The target is 7,8-dihydroneopterin aldolase from Imperialibacter.

Target sequence: MQGKIALKGLMFHSFHGVHSFERERGNDFRIDLVFQTDISKAALSDKLADTLDYEEVYQIVAEIMEVPVNLLEHLAYKISEKLFEEYTEVKILDITVAKILPPLEGRCEESSVSLVRHR

Starting binder, the first incumbent: GIEEYKKELRRLAKKMEKTLVKMAKDGGSEGEKEVLKKQLNEFLEVLSKLQKELGMSEKELKLMLSNLRNKVEYAVKNGNYDKAKAIIQSYAN

Computed backbone of the complex, before any changes:
Amino acid sequence: MQGKIALKGLMFHSFHGVHSFERERGNDFRIDLVFQTDISKAALSDKLADTLDYEEVYQIVAEIMEVPVNLLEHLAYKISEKLFEEYTEVKILDITVAKILPPLEGRCEESSVSLVRHR
Amino acid sequence: GIEEYKKELRRLAKKMEKTLVKMAKDGGSEGEKEVLKKQLNEFLEVLSKLQKELGMSEKELKLMLSNLRNKVEYAVKNGNYDKAKAIIQSYAN
Repeated sequence: MQGKIALKGLMFHSFHGVHSFERERGNDFRIDLVFQTDISKAALSDKLADTLDYEEVYQIVAEIMEVPVNLLEHLAYKISEKLFEEYTEVKILDITVAKILPPLEGRCEESSVSLVRHR
Repeated sequence: GIEEYKKELRRLAKKMEKTLVKMAKDGGSEGEKEVLKKQLNEFLEVLSKLQKELGMSEKELKLMLSNLRNKVEYAVKNGNYDKAKAIIQSYAN
């Protein structure tokens, strides 16, 4: 039984970016994750141990978000690499990394990068 | 000088914090929003002078000031007064 497990709207205040004021003052970031995997064991057992551990996923993302990088593309790549390495049962991983209210002369609600990883 | 600008930024930030705390308590009147707008303009002006003294390029400065204004105004528009306060504090230190 293939299914989708999602963690959407993970919010971080982090210091990624190319501008000095971004590295010093930070921005808000949103991470959206969708994992495609076999959900049969958890669906049948009703046991937490048989599903993707949301707390564990969050901690992995949080650790990566603590180390400043320049580009959203690189951030998305690093997170996807680590999650795919840690959760070998996941067949497809979708990730979106968004910078909220990015520095532009005009108004912009967010800039984002999305990527899809396949096994 | 740099130290005078830093001291003035901290003074203006405290004034803005008081205004934001009041707005959080009473829901933010139009009069309070106007006071905050004037305080923000003063803050941005002093921040501009400080960052020029510290060697920030004109291009980077424009981007930073615009972004700071946008972030504060967005937070206030959505009633997120604690967020607005945190943003201002981060630039005053």

Every structure and every effect on binding described here was computed, the effects from how a structure prediction model scored the interface; nothing was measured.

### L63→E with E73→K

The first candidate carried two edits on the binder's helix 3, L63→E and E73→K. For this double variant, binding to the target probably deteriorated, and by a wide margin, so the starting design remained the incumbent. In that design, L63 packed against the target's H19, F21, P103 and L104, while E73 formed a salt bridge with the target's R107. The model could not settle on a placement for the variant, so its new contacts are unknown. A plausible reason is charge: E63 would put a charged group where a greasy one had been packed, and K73 would set a positive charge facing the positive R107. The two edits came together, so the blame cannot be divided.

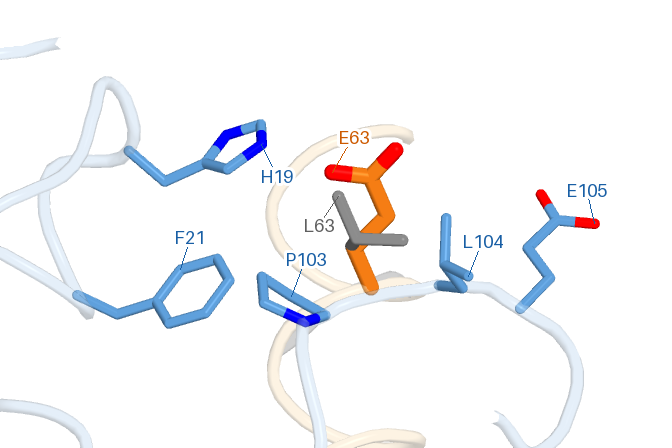
Close-up of L63→E, laid onto the earlier design's pose, with the old side chain in gray, the new one in orange and the target's H19, F21, P103, L104 and E105 in blue. Throughout, dashed lines are the polar contacts of just the one model drawn; the discussion ignores those that don't recur across predictions.

### M64→V, K71→Q and E73→I

The next candidate stayed on helix 3 with three edits, M64→V, K71→Q and E73→I. Our model suggested that the set strongly hindered recognition of the target, and the incumbent stood. There, M64 packed on the target's F21. K71 hydrogen-bonded to N27 and to the backbone of G26 while resting against L101, and E73 held its salt bridge with R107. Again no reliable placement emerged for the variant. The loss may owe something to E73→I, since isoleucine has no charge to offer R107, but nothing here separates the three edits.

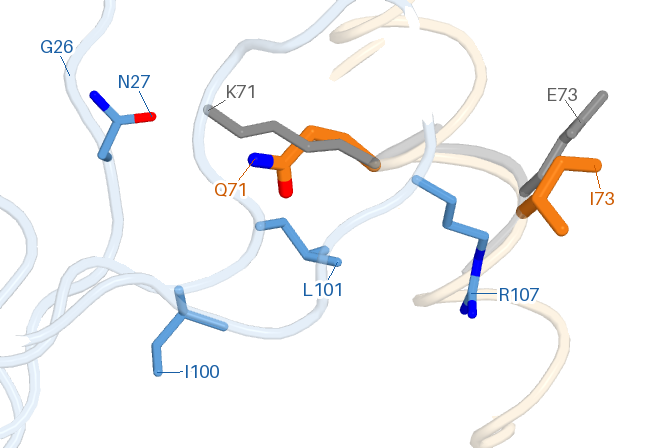
Close-up of K71→Q and E73→I, with the target's G26, N27, I100, L101 and R107.

### S66→A with S90→I

This candidate paired S66→A on helix 3 with S90→I on helix 4. Our calculations indicated that the pair favored complex formation with the target, a plain gain, and it became the new incumbent. S66 had hydrogen-bonded to the backbone of the target's E105; A66 gave that up and made only slight contact with L104 and E105. At position 90 the binder's backbone kept its hydrogen bond to the target's R25, and the new isoleucine side chain also packed on R25. That added packing may explain the gain, though N67 and N70 also picked up hydrogen bonds to the target's backbone, at P102 and G106, and the two edits were never tested apart.

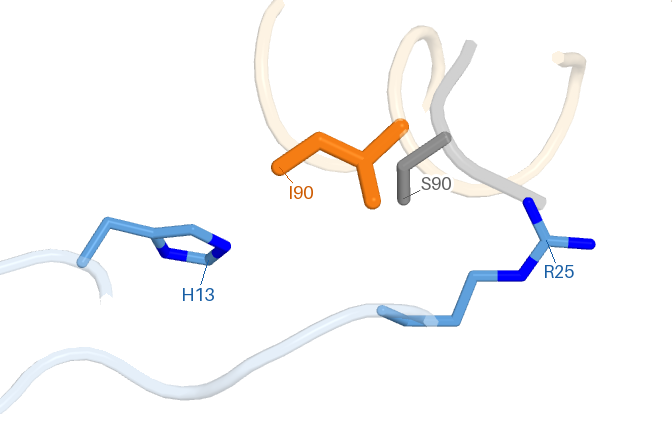
Close-up of S90→I, with the target's H13 and R25.

### E60→S with L63→M

Two helix 3 edits came next, E60→S and L63→M. The variant was predicted to lose a great deal of affinity for the target, so the incumbent was kept. In the incumbent, E60 hydrogen-bonded to the target's H19 and packed on it, and L63 filled the space among H19, F21, P103 and L104. The variant had no dependable pose to read. Methionine is still hydrophobic, so greasiness alone may not be enough at 63; equally, the shorter, uncharged S60 may have been the problem.

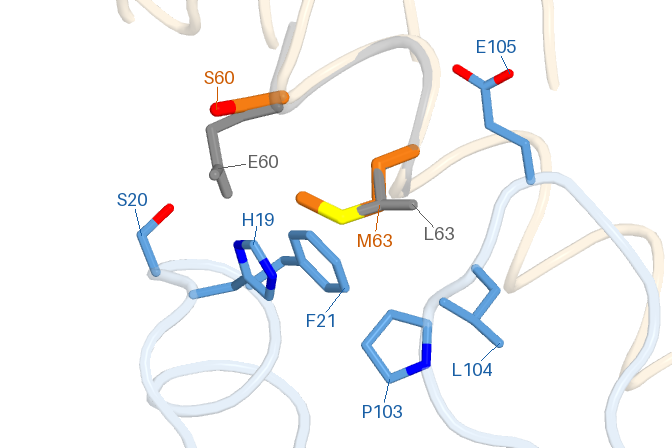
Close-up of E60→S and L63→M, laid onto the earlier design's pose, with the target's H19, S20, F21, P103, L104 and E105.

### M56→F with A66→G

This candidate combined M56→F, in a loop of the binder, with A66→G on helix 3. In terms of predicted binding, it was a large step backward from the incumbent, which stayed in place. M56 had made only marginal contact with the target's S20 and F21, whereas F56 packed properly on F21, ring against ring. Meanwhile G66 touched nothing on the target, and N70 lost its hydrogen bond to the backbone of G106. Glycine tends to loosen a helix, which may have contributed, but the contacts do not account for so large a drop.

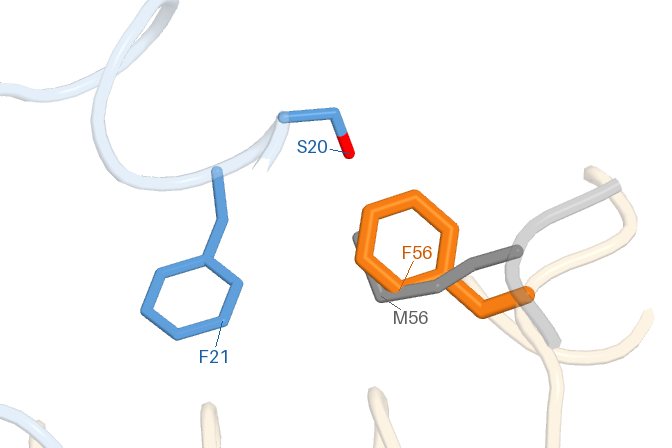
Close-up of M56→F, with the target's S20 and F21.

### K14→D

Here a single edit, K14→D, reversed a charge on the binder's helix 1. For this variant, binding to the target probably persisted unchanged, and the incumbent was retained. Neither the lysine nor the aspartate had any steady contact with the target, which likely explains why even a full charge swap mattered so little.

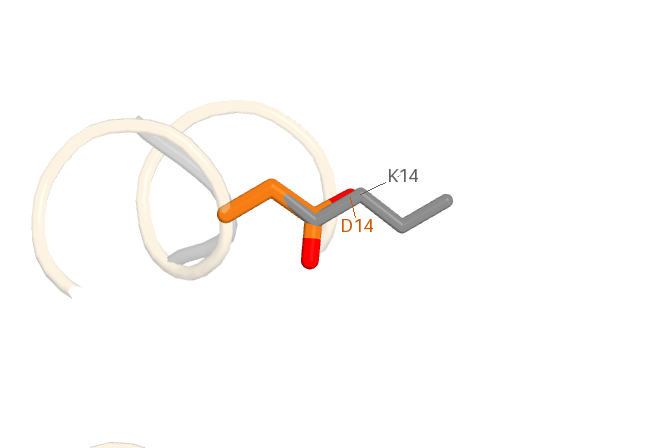
Close-up of K14→D, where no target residue lies close enough to be drawn.

### E60→G with Y91→A

The next pair trimmed two side chains, E60→G on helix 3 and Y91→A on helix 4. Our model suggested that this severely hindered recognition of the target, and the incumbent held. E60 had been hydrogen-bonded to the target's H19 and packed on it; Y91 had packed on R25. The variant's pose was too uncertain to describe. Both edits remove most of a side chain that was touching the target, which probably left less to hold on with, though the share of each is unknown.

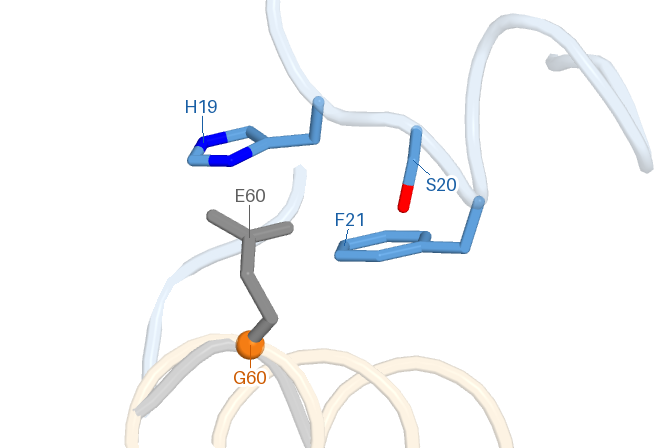
Close-up of E60→G, laid onto the earlier design's pose, with the target's H19, S20 and F21.

### M56→W with K71→I

This candidate brought M56→W in the loop and K71→I on helix 3. Our calculations indicated that the pair strongly disfavored complex formation with the target, leaving the incumbent untouched. W56 packed on the target's F21, more contact than M56 had managed. I71 still packed on L101 but lost the hydrogen bond that K71 had made to N27, as a side chain with no polar group must. That loss may have outweighed the extra aromatic contact, although the backbone hydrogen bond from position 90 to R25 disappeared as well.

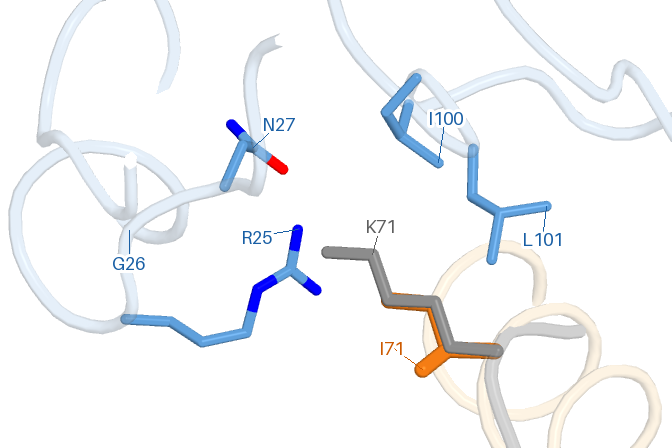
Close-up of K71→I, with the target's R25, G26, N27, I100 and L101.

### K71→N, I90→Y and Y91→F

Three edits arrived together: K71→N on helix 3, and I90→Y and Y91→F on helix 4. The variant was predicted to lose much of its affinity for the target, and the incumbent carried on. On paper, Y90 looked busy, packing on the target's E24 and R25 and hydrogen-bonding to the backbone of both. F91 still packed on R25. N71, however, kept only the packing on L101 and not the hydrogen bond to N27, perhaps because asparagine is shorter than lysine. Elsewhere L63 lost its packing on P103. More contacts at one end did not make a better predicted binder.

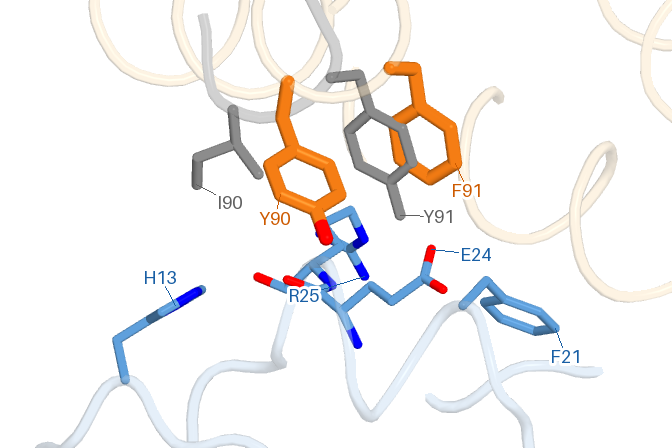
Close-up of I90→Y and Y91→F, with the target's H13, F21, E24 and R25.

### M64→R, K71→Y and Y91→Q

This candidate changed M64→R and K71→Y on helix 3, plus Y91→Q on helix 4. In terms of predicted binding, it was a long step backward from the incumbent, which was kept. M64 had packed on the target's F21, K71 had hydrogen-bonded to N27 and packed on L101, and Y91 had packed on R25. No trustworthy pose came out for the variant. One likely difficulty is R64, a charged side chain in place of a hydrophobic one beside F21, but the three edits cannot be untangled.

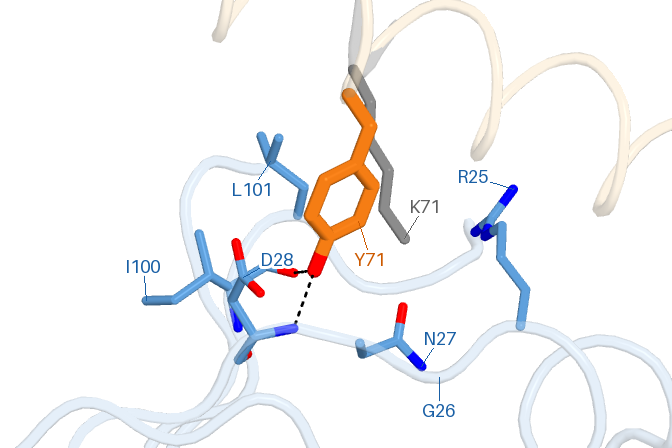
Close-up of K71→Y, with the target's R25, G26, N27, D28, I100 and L101.

### E45→K

A lone edit on helix 2, E45→K, reversed another charge. For this variant, binding to the target probably stayed as it was, so the incumbent did too. Position 45 had no steady contact with the target before or after, and a charge with no partner nearby would be expected to do little.

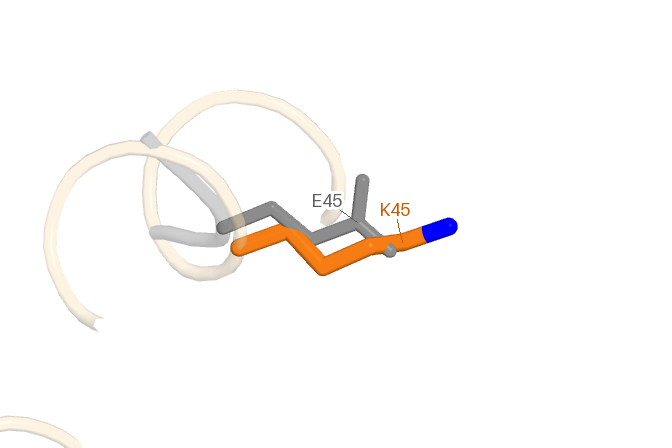
Close-up of E45→K, where no target residue lies close enough to be drawn.

### K77→E

Another single charge reversal followed, K77→E on helix 3. Our model suggested that it enhanced recognition of the target, a plain improvement, and it became the new incumbent. K77 had sat close to the target's R107, positive near positive. E77 formed a salt bridge with that same arginine. With only one edit in play, the credit is clear, and swapping repulsion for attraction is the likely reason.

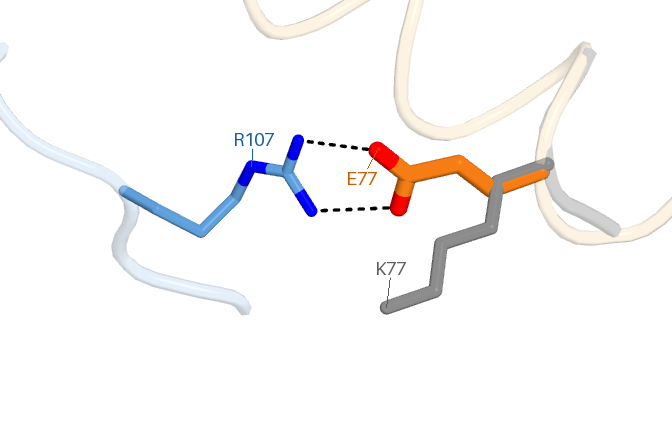
Close-up of K77→E, with the target's R107.

### E60→Y, A66→Q and N67→H

This candidate altered three helix 3 positions, E60→Y, A66→Q and N67→H. Our calculations indicated that the set strongly disfavored complex formation with the target, and the incumbent remained. E60 had hydrogen-bonded to H19 and packed on it, A66 had packed on E105, and N67 had hydrogen-bonded to the backbone of L101 and P102 while packing on P103. The variant's own contacts could not be read with any confidence. All three replacements are bulkier than the originals, so crowding is a fair guess, but only a guess.

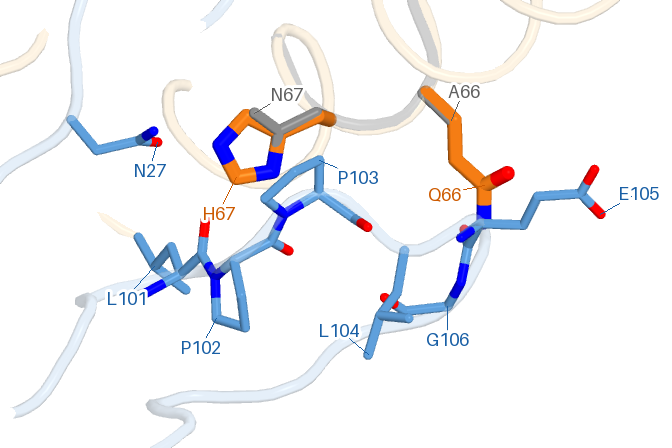
Close-up of A66→Q and N67→H, laid onto the earlier design's pose, with the target's N27, L101, P102, P103, L104, E105 and G106.

### N67→S

Position 67 on helix 3 was then edited alone, N67→S. The variant was predicted to keep the affinity of the incumbent, which was not replaced. S67 still packed on the target's P103 but lost both hydrogen bonds to the backbone of L101 and P102. N70 gained one to the backbone of L104, which may have made up part of the difference. Those N67 hydrogen bonds, then, do not look essential.

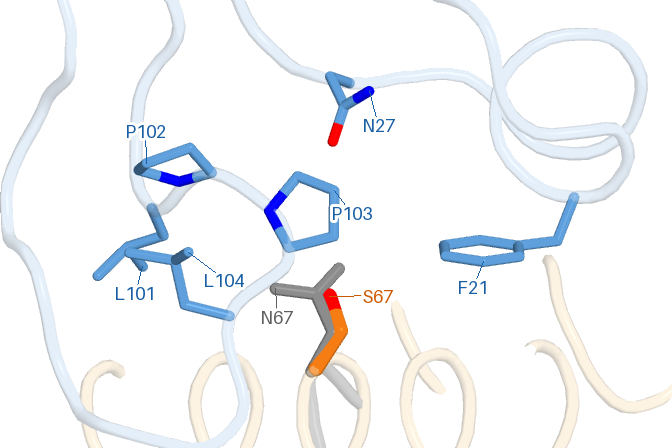
Close-up of N67→S, with the target's F21, N27, L101, P102, P103 and L104.

### E60→Y, N67→F and Y74→V

Next came E60→Y, N67→F and Y74→V, all on helix 3. In terms of predicted binding, this was a large step backward from the incumbent, which survived. Y74 had packed on the target's L101, R107 and E109, E60 had engaged H19, and N67 had held the backbone of L101 and P102 and packed on P103. The variant lacked a reliable pose. Valine is smaller than tyrosine and has no ring, so lost packing at 74 may be part of the story, alongside the two larger aromatic replacements.

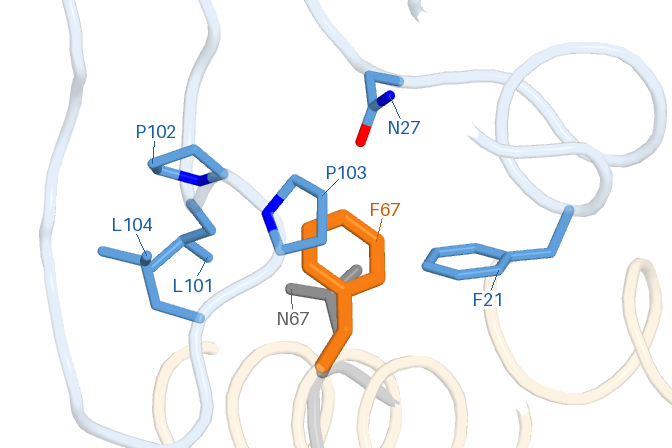
Close-up of N67→F, laid onto the earlier design's pose, with the target's F21, N27, L101, P102, P103 and L104.

### Q51→E, N70→E and A86→E

This candidate added three acids: Q51→E on helix 2, N70→E on helix 3 and A86→E on helix 4. For this variant, binding to the target probably improved, a plain gain, and it became the new incumbent. Q51 had only grazed the target's R25; E51 formed a salt bridge with it, despite sitting near the like-charged E24. N70 traded its hydrogen bond to the backbone of G106 for packing and a salt bridge with R107. E86 touched nothing on the target. The two new salt bridges are the likeliest source of the gain, but the edits were not separated.

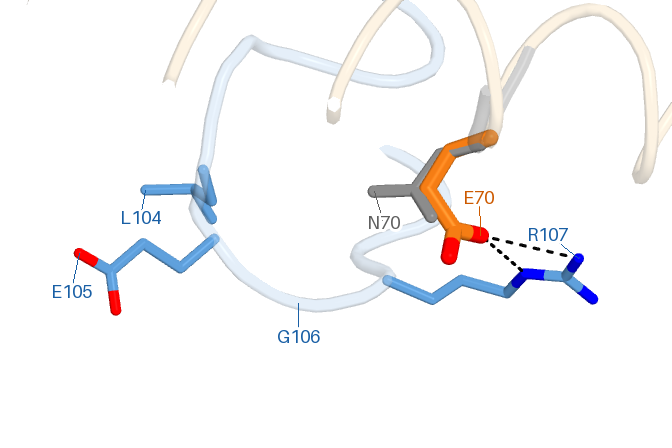
Close-up of N70→E, with the target's L104, E105, G106 and R107.

### The overall best

That incumbent finished as the overall best, predicted to be far better than the starting design. It carries S66→A, S90→I, K77→E, Q51→E, N70→E and A86→E.

Final binder sequence: GIEEYKKELRRLAKKMEKTLVKMAKDGGSEGEKEVLKKQLNEFLEVLSKLEKELGMSEKELKLMLANLREKVEYAVENGNYDKAKEIIQIYAN

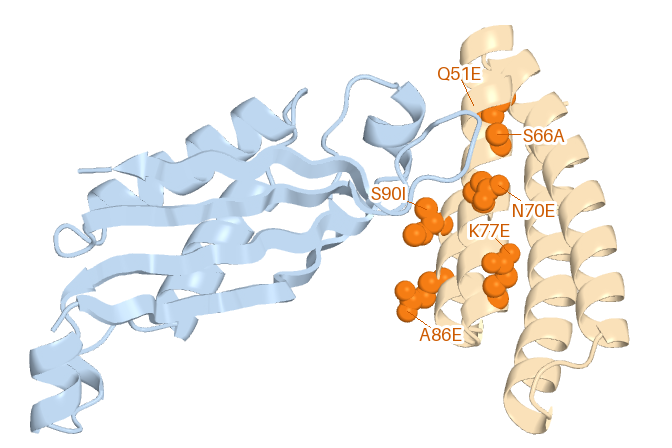
The whole final complex, with the target in pale blue, the binder in pale orange and the side chains that differ from the start shown as orange spheres.

### What this target wants from a binder

The predictions favor acids facing the target's arginines. K77→E, tested alone, is the clearest lesson: a glutamate there pairs with R107. E70 and E51, facing R107 and R25, fit the same pattern, though they arrived together.

Helix 3 carries most of the interface. The predictions favor keeping leucine at 63 and methionine at 64 against the hydrophobic side of the site around F21, glutamate at 60 for H19, lysine at 71 for N27 and L101, and tyrosine at 74 for L101, R107 and E109. Every candidate that changed one of these fell far behind, but always with other edits alongside, so each position's own weight is unproven. Position 67 tolerated serine, while histidine and phenylalanine appeared only in failing combinations. At 66, alanine came in with a gain; glycine and glutamine came in with losses.

On helix 4, isoleucine at 90 and tyrosine at 91 both pack on R25, and the predictions favor leaving them alone. What to avoid is a positive charge near R107, a charged side chain in the hydrophobic patch, and the assumption that extra contact, such as a larger aromatic at 56 or 90, will pay for a loss elsewhere. Charge swaps far from the target, as at 14 and 45, are predicted to change little.